The target is a nucleotidyltransferase family protein from Granulicella tundricola.

Target sequence: MRKAVRVLAEHGIPSLVVGGYAVQEHGYARFTSDVDIVVPDVAAAMERLSISGFRVNPGSSMTLTDRVSKVEIDLLPGDGAVGPGPLMLPLPAVVSEEPTIATLRTLIEIKLSSYLGSPVSRLRDLADVIELIKANDLDESFALHEAVAGKFIEVLRDMRAEGNRSK

Starting nanobody, numbered sequentially: QVQLVESGGGLVQAGGSLRLSCAASGYTSGIETFGWFRQAPGKEREGVAAMDPVVPLTLYADSVKGRFTISRDKGKNTVYLQMDSLKPEDTATYYCAANTKPSFTEDGYHWGQGTQVTVSS

This is the structural model for those sequences.
Amino acid sequence: MRKAVRVLAEHGIPSLVVGGYAVQEHGYARFTSDVDIVVPDVAAAMERLSISGFRVNPGSSMTLTDRVSKVEIDLLPGDGAVGPGPLMLPLPAVVSEEPTIATLRTLIEIKLSSYLGSPVSRLRDLADVIELIKANDLDESFALHEAVAGKFIEVLRDMRAEGNRSK
Amino acid sequence: QVQLVESGGGLVQAGGSLRLSCAASGYTSGIETFGWFRQAPGKEREGVAAMDPVVPLTLYADSVKGRFTISRDKGKNTVYLQMDSLKPEDTATYYCAANTKPSFTEDGYHWGQGTQVTVSS
């Protein structure tokens, strides 16, 4: 992860870390084998990384593997759709050699948007939101984009109902 | 290499029941989610049910809620779809899927060969 972010920063490319690493940073420790990085221009970032110690994965336009560590990097288009869901990925603006991690709000917003767009395919995104709620003791006062706020309230309600039934 | 093998499909009358099974093998790291999908002739593949093997979380398409149940046998790495109160519109090829890498790419999904379910009126 740090190597990829550093290469992008050396070429003035902003980046934002999302996905499983951002989930870990916000208190839900789960295994993740991939690093998901949002960039303004995927093609430009792919080109720069591919000459800086990363191999483009066969048959992929957005995935590279570090030739040394074997860590896979998934690049995601900033201001691009998160599947057919209601929200777009944020457009990164920060150029930094240190990883810029998505805020808890942003992470939950894009995961709920991803889930709403393809619920059966994206169930892990909902599972991550549930565990982030637990890890950060979130409630109805946690402000989210209106397009996903209703779903967030529904999730909180369902979690409380499940807790009551376990008795 | 992850391999998924479905079984339990067949012909059943409306109102009947079937239980599909999906045996998962050949994986070396954790499977993130399991899902059942279906595709009727001339239609796009649609998600039917999913479960997270770590968080006790299940999901159903609205069209099957209350009729279908997804479950897992952790000891055998087998996922089931219990289908009750079957309707002719449930007729489709049913696919088991396992996701080992939940990114926005398609690289993490592994699919079975499918099993035919036909519900006669």

All structures and outcomes here are computed predictions, and no binding was measured.

The first mutant, K101R with P102T in the binder's CDR3, looks about even with the starting design in predicted affinity. Arginine keeps the lysine's salt bridges to target D34, E72 and D74, and threonine rests against target R124 as proline does. This acidic patch appears to accept either positive side chain. The starting sequence remains the working design.

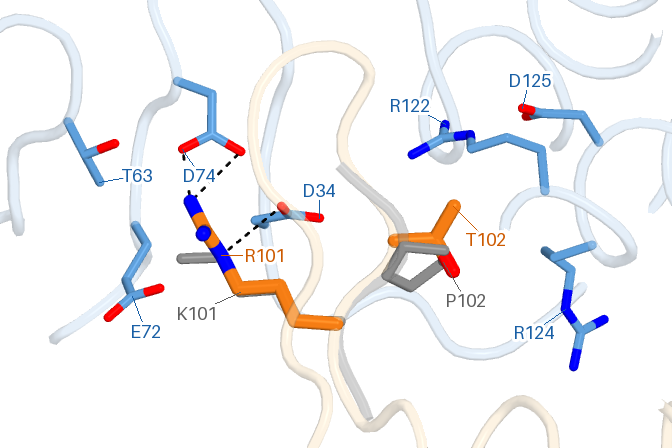
K101R and P102T, with old side chains in gray, new ones in orange, and target residues including D34, E72, D74 and R124 in blue. Dashes in these pictures mark polar contacts in a single prediction; the text goes by what most predictions agree on, which may be fewer bonds.

Predicted affinity for the mutant combining D52H and V55Q in CDR2 with K101Y in CDR3 falls sharply. In the working design, D52 pairs with target R124, V55 lies against target A127 and E131, and K101 meets the acidic patch. The mutant cannot be placed reliably on the target. Removing complementary charges is a plausible cause, though no mutation is tested alone.

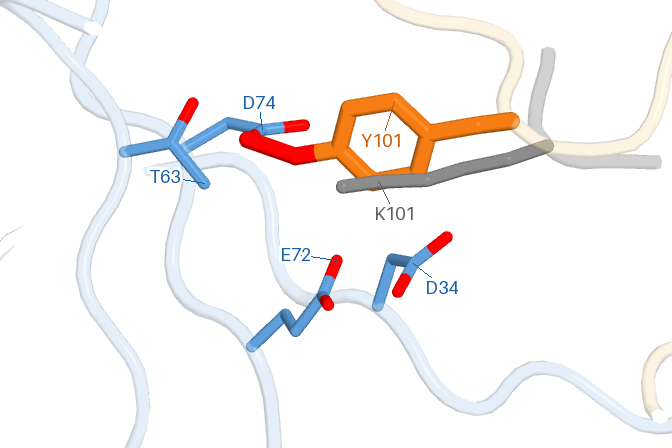
K101Y beside target D34, T63, E72 and D74.

The mutant carrying L59K in CDR2 with N99Y and S103Y in CDR3 is classed by prediction as strongly affinity-reducing. No dependable binding mode emerges. Lysine brings a charge to where L59 meets the largely nonpolar target Y115, P119 and V120. Tyrosine may be too bulky to replace S103, which hydrogen-bonds to target D74, or N99, which only grazes target S121.

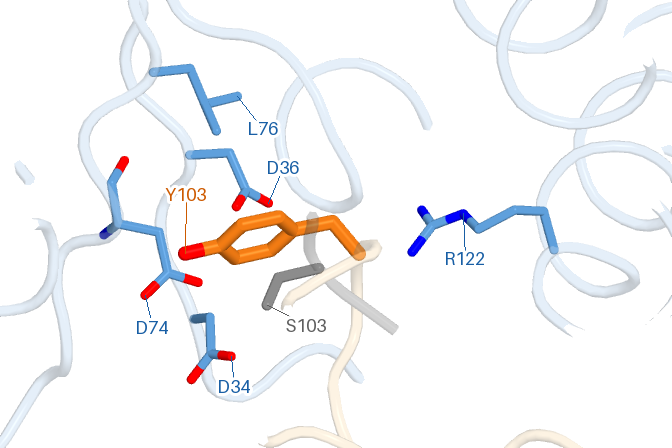
S103Y laid onto the working design's pose, near target D34, D36, D74 and R122.

With E32K in CDR1, D52N in CDR2 and S103A in CDR3, computed affinity seems far lower than that of the working design. Binder E32 and D52 both form salt bridges with target R124, and E32 also reaches target R30. The mutations reverse one charge, erase the other and remove the hydroxyl that bonds to target D74. Together these changes could explain why no credible complex is found.

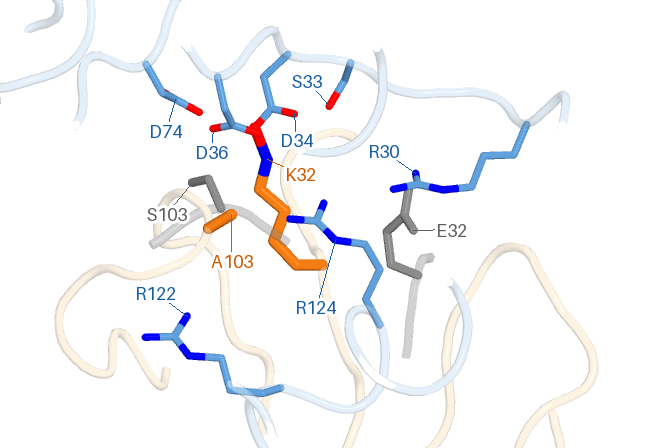
S103A and E32K with target R30, D74, R122 and R124.

The form bearing V55T in CDR2 with P102T and D107L in CDR3 is predicted to grip the target more tightly. Where proline leans on target R124, T102 hydrogen-bonds to target D36 and D74 and makes a backbone bond with target R122. T55 meets target A127 and E131 more lightly than valine does, and position 107 has no stable contact before or after. Binder N99 and K101 gain hydrogen bonds with target S121 and R122, respectively. The richer polar network may explain the gain, but P102T cannot take sole credit, having brought no benefit alongside K101R. All three mutations enter the working design.

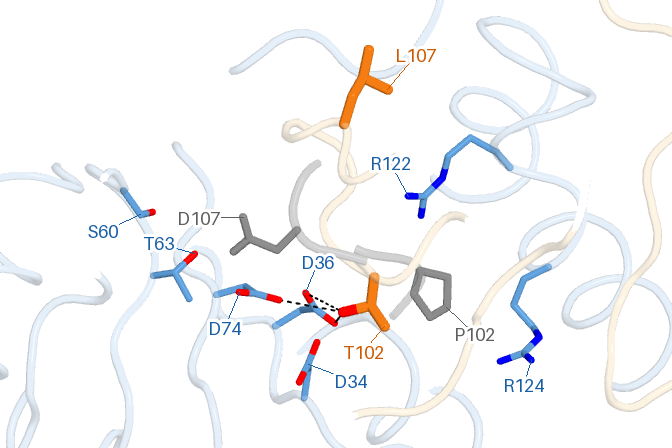
P102T and D107L with target D36, D74, R122 and R124.

The mutant with V54R in CDR2 and F104L in CDR3 is expected to bind more loosely than the working design. R54 replaces a marginal contact with a positive charge near target R124, where repulsion is likely. L104 still reaches target V18, L76 and I110 but loses the ring's contacts with target K111 and S114, and several nearby hydrogen bonds disappear. Either mutation could be responsible, and neither is kept.

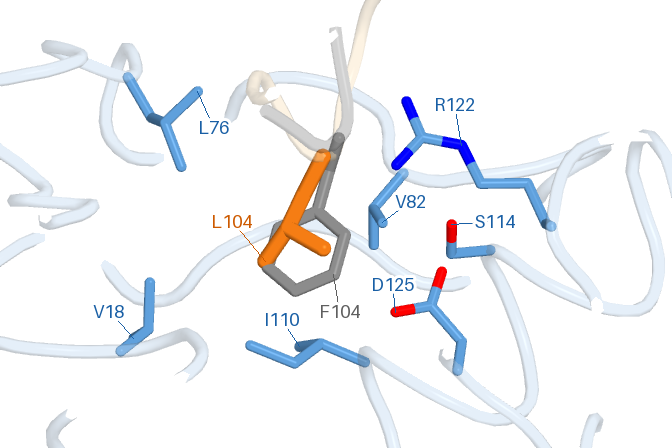
F104L among target V18, L76, I110 and S114.

S29Q in CDR1, combined with F104N and E106L in CDR3, looks like a step backward in predicted affinity. Q29 gains a hydrogen bond to target S33, while L106 gives up only faint contacts. The small, polar N104 merely brushes target L76 and R122, so leaving the phenylalanine's largely hydrophobic pocket unfilled is the likeliest cost.

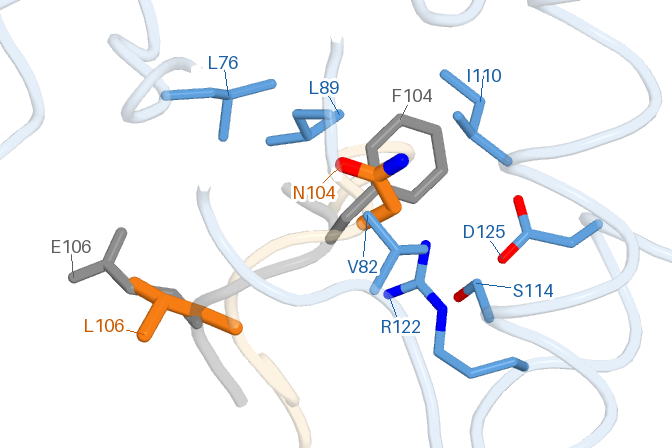
F104N and E106L with target L76, V82, I110 and S114.

Predicted affinity for the CDR2 mutant A50S with L57F drops steeply, and its placement is uncertain. In the working design, A50 touches target V120, and L57 nestles among L123, L126, A127 and I130 on a target helix. A hydroxyl or a larger, rigid ring may fit this nonpolar surface poorly.

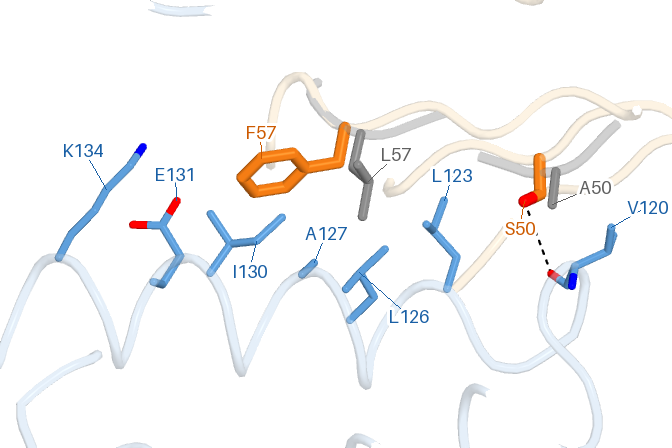
L57F and A50S with target V120, L123, L126, A127 and I130.

The mutant combining T33E in CDR1, L57F in CDR2 and N99D in CDR3 is predicted to be strongly affinity-reducing. It yields no trustworthy structure. Besides enlarging L57, it puts a charge where T33 skirts target V120 and L123, and removes the amide through which N99 can donate a hydrogen bond to the backbone of target S121. These effects cannot be separated.

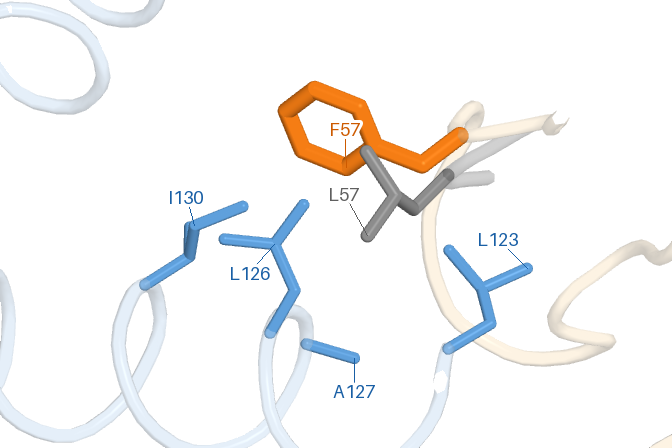
L57F against target L123, L126, A127 and I130.

With S29G in CDR1, D52R in CDR2 and S103K in CDR3, modelled affinity appears much lower than the working design's, and no clear binding mode remains. S29 has little contact to lose, and lysine adds length where S103 meets target D74. D52R is a natural suspect because it turns a salt-bridge partner of target R124 into a like charge.

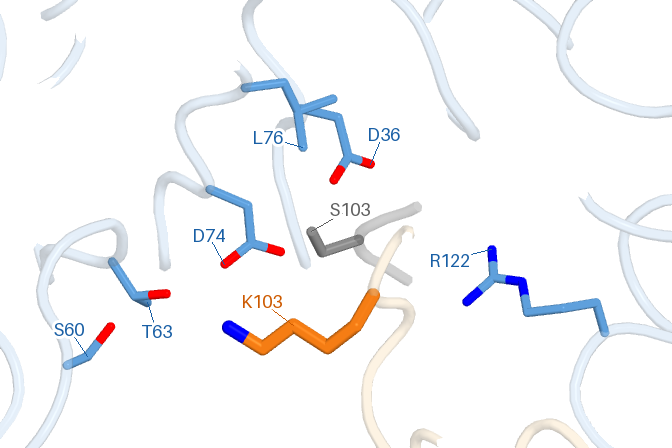
S103K superimposed on the working design's pose, near target D36, T63, D74 and R122.

The form with E32R in CDR1 and the reversion T55V in CDR2 is predicted to hold the target far less tightly. Its position on the target is unresolved. Because valine at 55 is tolerated in the starting design, the more probable cause is reversing the charge of E32, a partner of target R124.

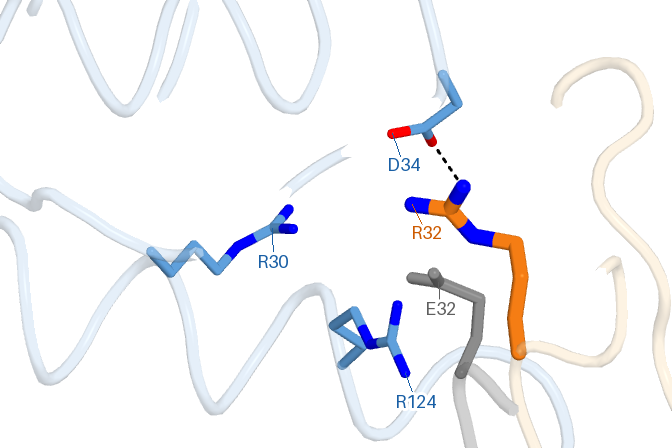
E32R with target R30, D34 and R124.

The CDR2 mutant M51L with V54D is expected to bind more tightly than the working design. Position 51 only grazes target L123 with either side chain. D54, however, turns a slight contact into a salt bridge with target R124, joining binder E32 and D52. Binder T33 also gains a hydrogen bond to that arginine's backbone. Charge complementarity would fit both this gain and the loss in the V54R mutant, although M51L may contribute. Both mutations are carried forward.

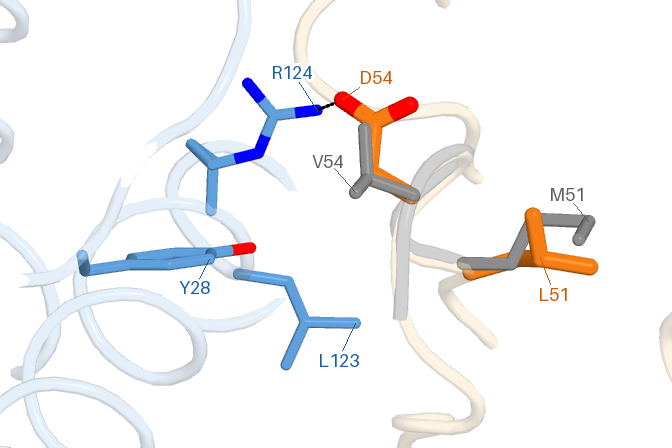
V54D and M51L with target Y28, L123 and R124.

E32D in CDR1, together with T105V and Y109T in CDR3, looks like an improvement in predicted affinity. The shorter D32 keeps the salt bridge to target R124 and adds a backbone hydrogen bond with it. V105 settles against target M62 and L76, nonpolar neighbors that presumably suit a methyl better than threonine's hydroxyl, and binder L107 now meets target R122. These gains apparently outweigh the loss of Y109's contact with target S121 and of T102's hydrogen bonds to target D36 and R122. All three mutations join the working design.

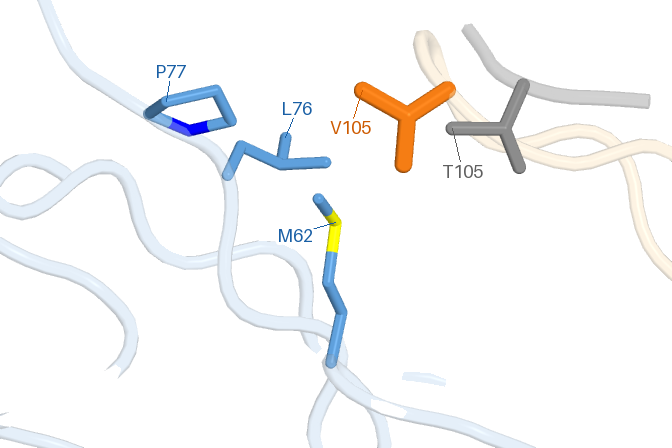
T105V beside target M62, L76 and P77.

Predicted affinity for the mutant with L57F and T58I in CDR2 and L107H in CDR3 goes down by a large margin. F57 retains target L123, A127 and I130 but loses L126, H107 loses target R122, and position 58 stays peripheral. Every mutant containing L57F fares much worse, suggesting that the helix prefers leucine's shape, though the mutation never appears alone.

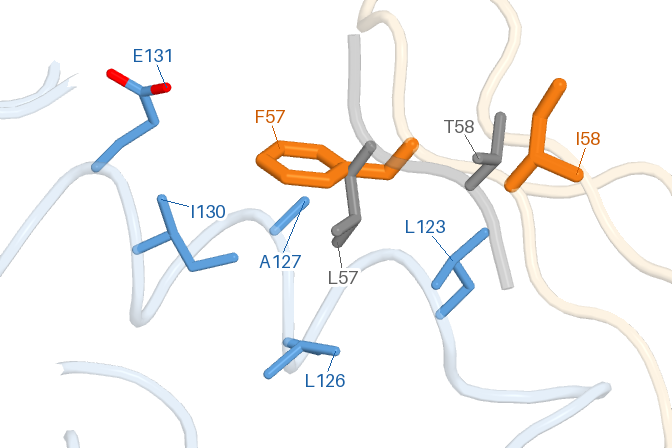
L57F and T58I with target L123, L126, A127 and I130.

The mutant carrying T58E in CDR2 with K101Q and S103K in CDR3 is classed by prediction as affinity-reducing. Q101 makes a backbone hydrogen bond with target R122 but forfeits the salt bridges to target D34, E72 and D74. K103 gains a hydrogen bond to target T63 and lies along target D74 and L76, while E58 hardly engages. A positive charge at 103 seemingly does not replace the one at 101.

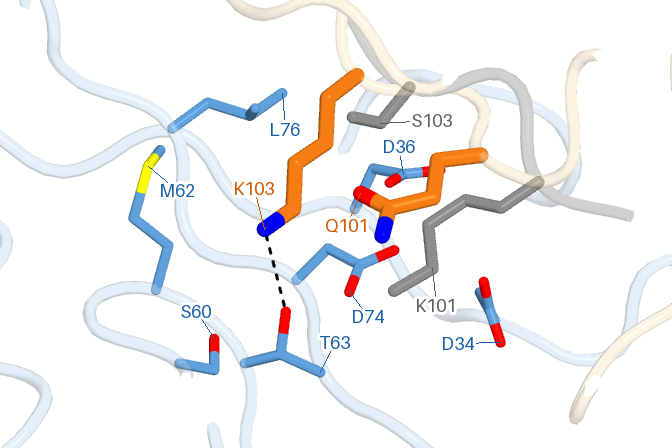
S103K and K101Q with target D34, T63, D74 and L76.

With D32A in CDR1 and L51F and L59P in CDR2, computed affinity seems far below that of the working design, and no reliable complex is obtained. Alanine removes a partner of target R124, and phenylalanine adds bulk at a position with little contact. Proline replaces a leucine resting on target Y115, P119, V120 and L123, and may also distort the backbone. Any of these could contribute.

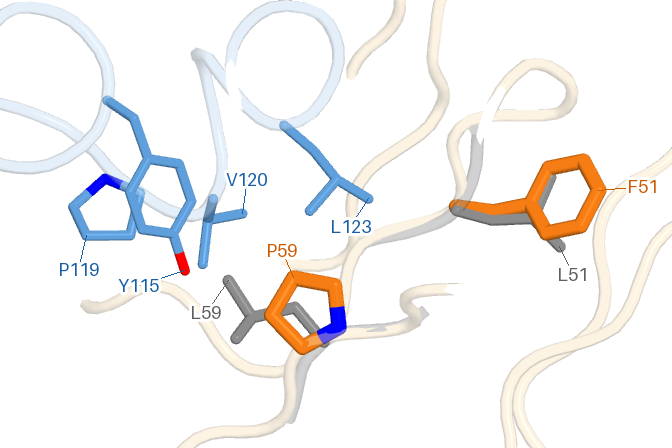
L59P and L51F laid onto the working design's pose, with target Y115, P119, V120 and L123.

The best design overall carries E32D, M51L, V54D, V55T, P102T, T105V, D107L and Y109T. It is predicted to be far better than the starting nanobody, with a confidently modelled interface.

Final sequence: QVQLVESGGGLVQAGGSLRLSCAASGYTSGIDTFGWFRQAPGKEREGVAALDPDTPLTLYADSVKGRFTISRDKGKNTVYLQMDSLKPEDTATYYCAANTKTSFVELGTHWGQGTQVTVSS

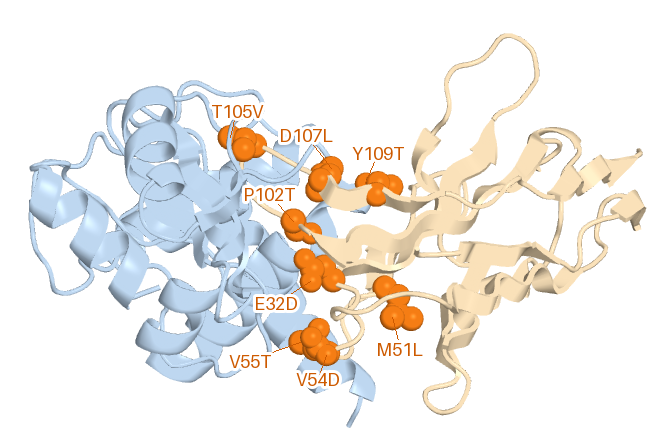
The final complex, with the target in pale blue, the binder in pale orange and side chains that differ from the start as orange spheres.

Because the mutations come in groups, preferences at single positions are inferences. The predictions favor acidic side chains at binder positions 32, 52 and 54 around target R124, and lysine or arginine at 101 facing target D34, E72 and D74. They also favor closely fitted nonpolar contacts: binder F37, A50, L57 and L59 along the target surface from Y115 to I130, F104 in the pocket by target V18 and I110, and V105 against target M62 and L76. Small polar residues at binder 99, 102 and 103 suit the region around target S121 and R122. The changes to avoid are adding positive charge near target R124, neutralizing binder 32, 52 or 101, and placing phenylalanine at 57, lysine or proline at 59, or a smaller side chain at 104.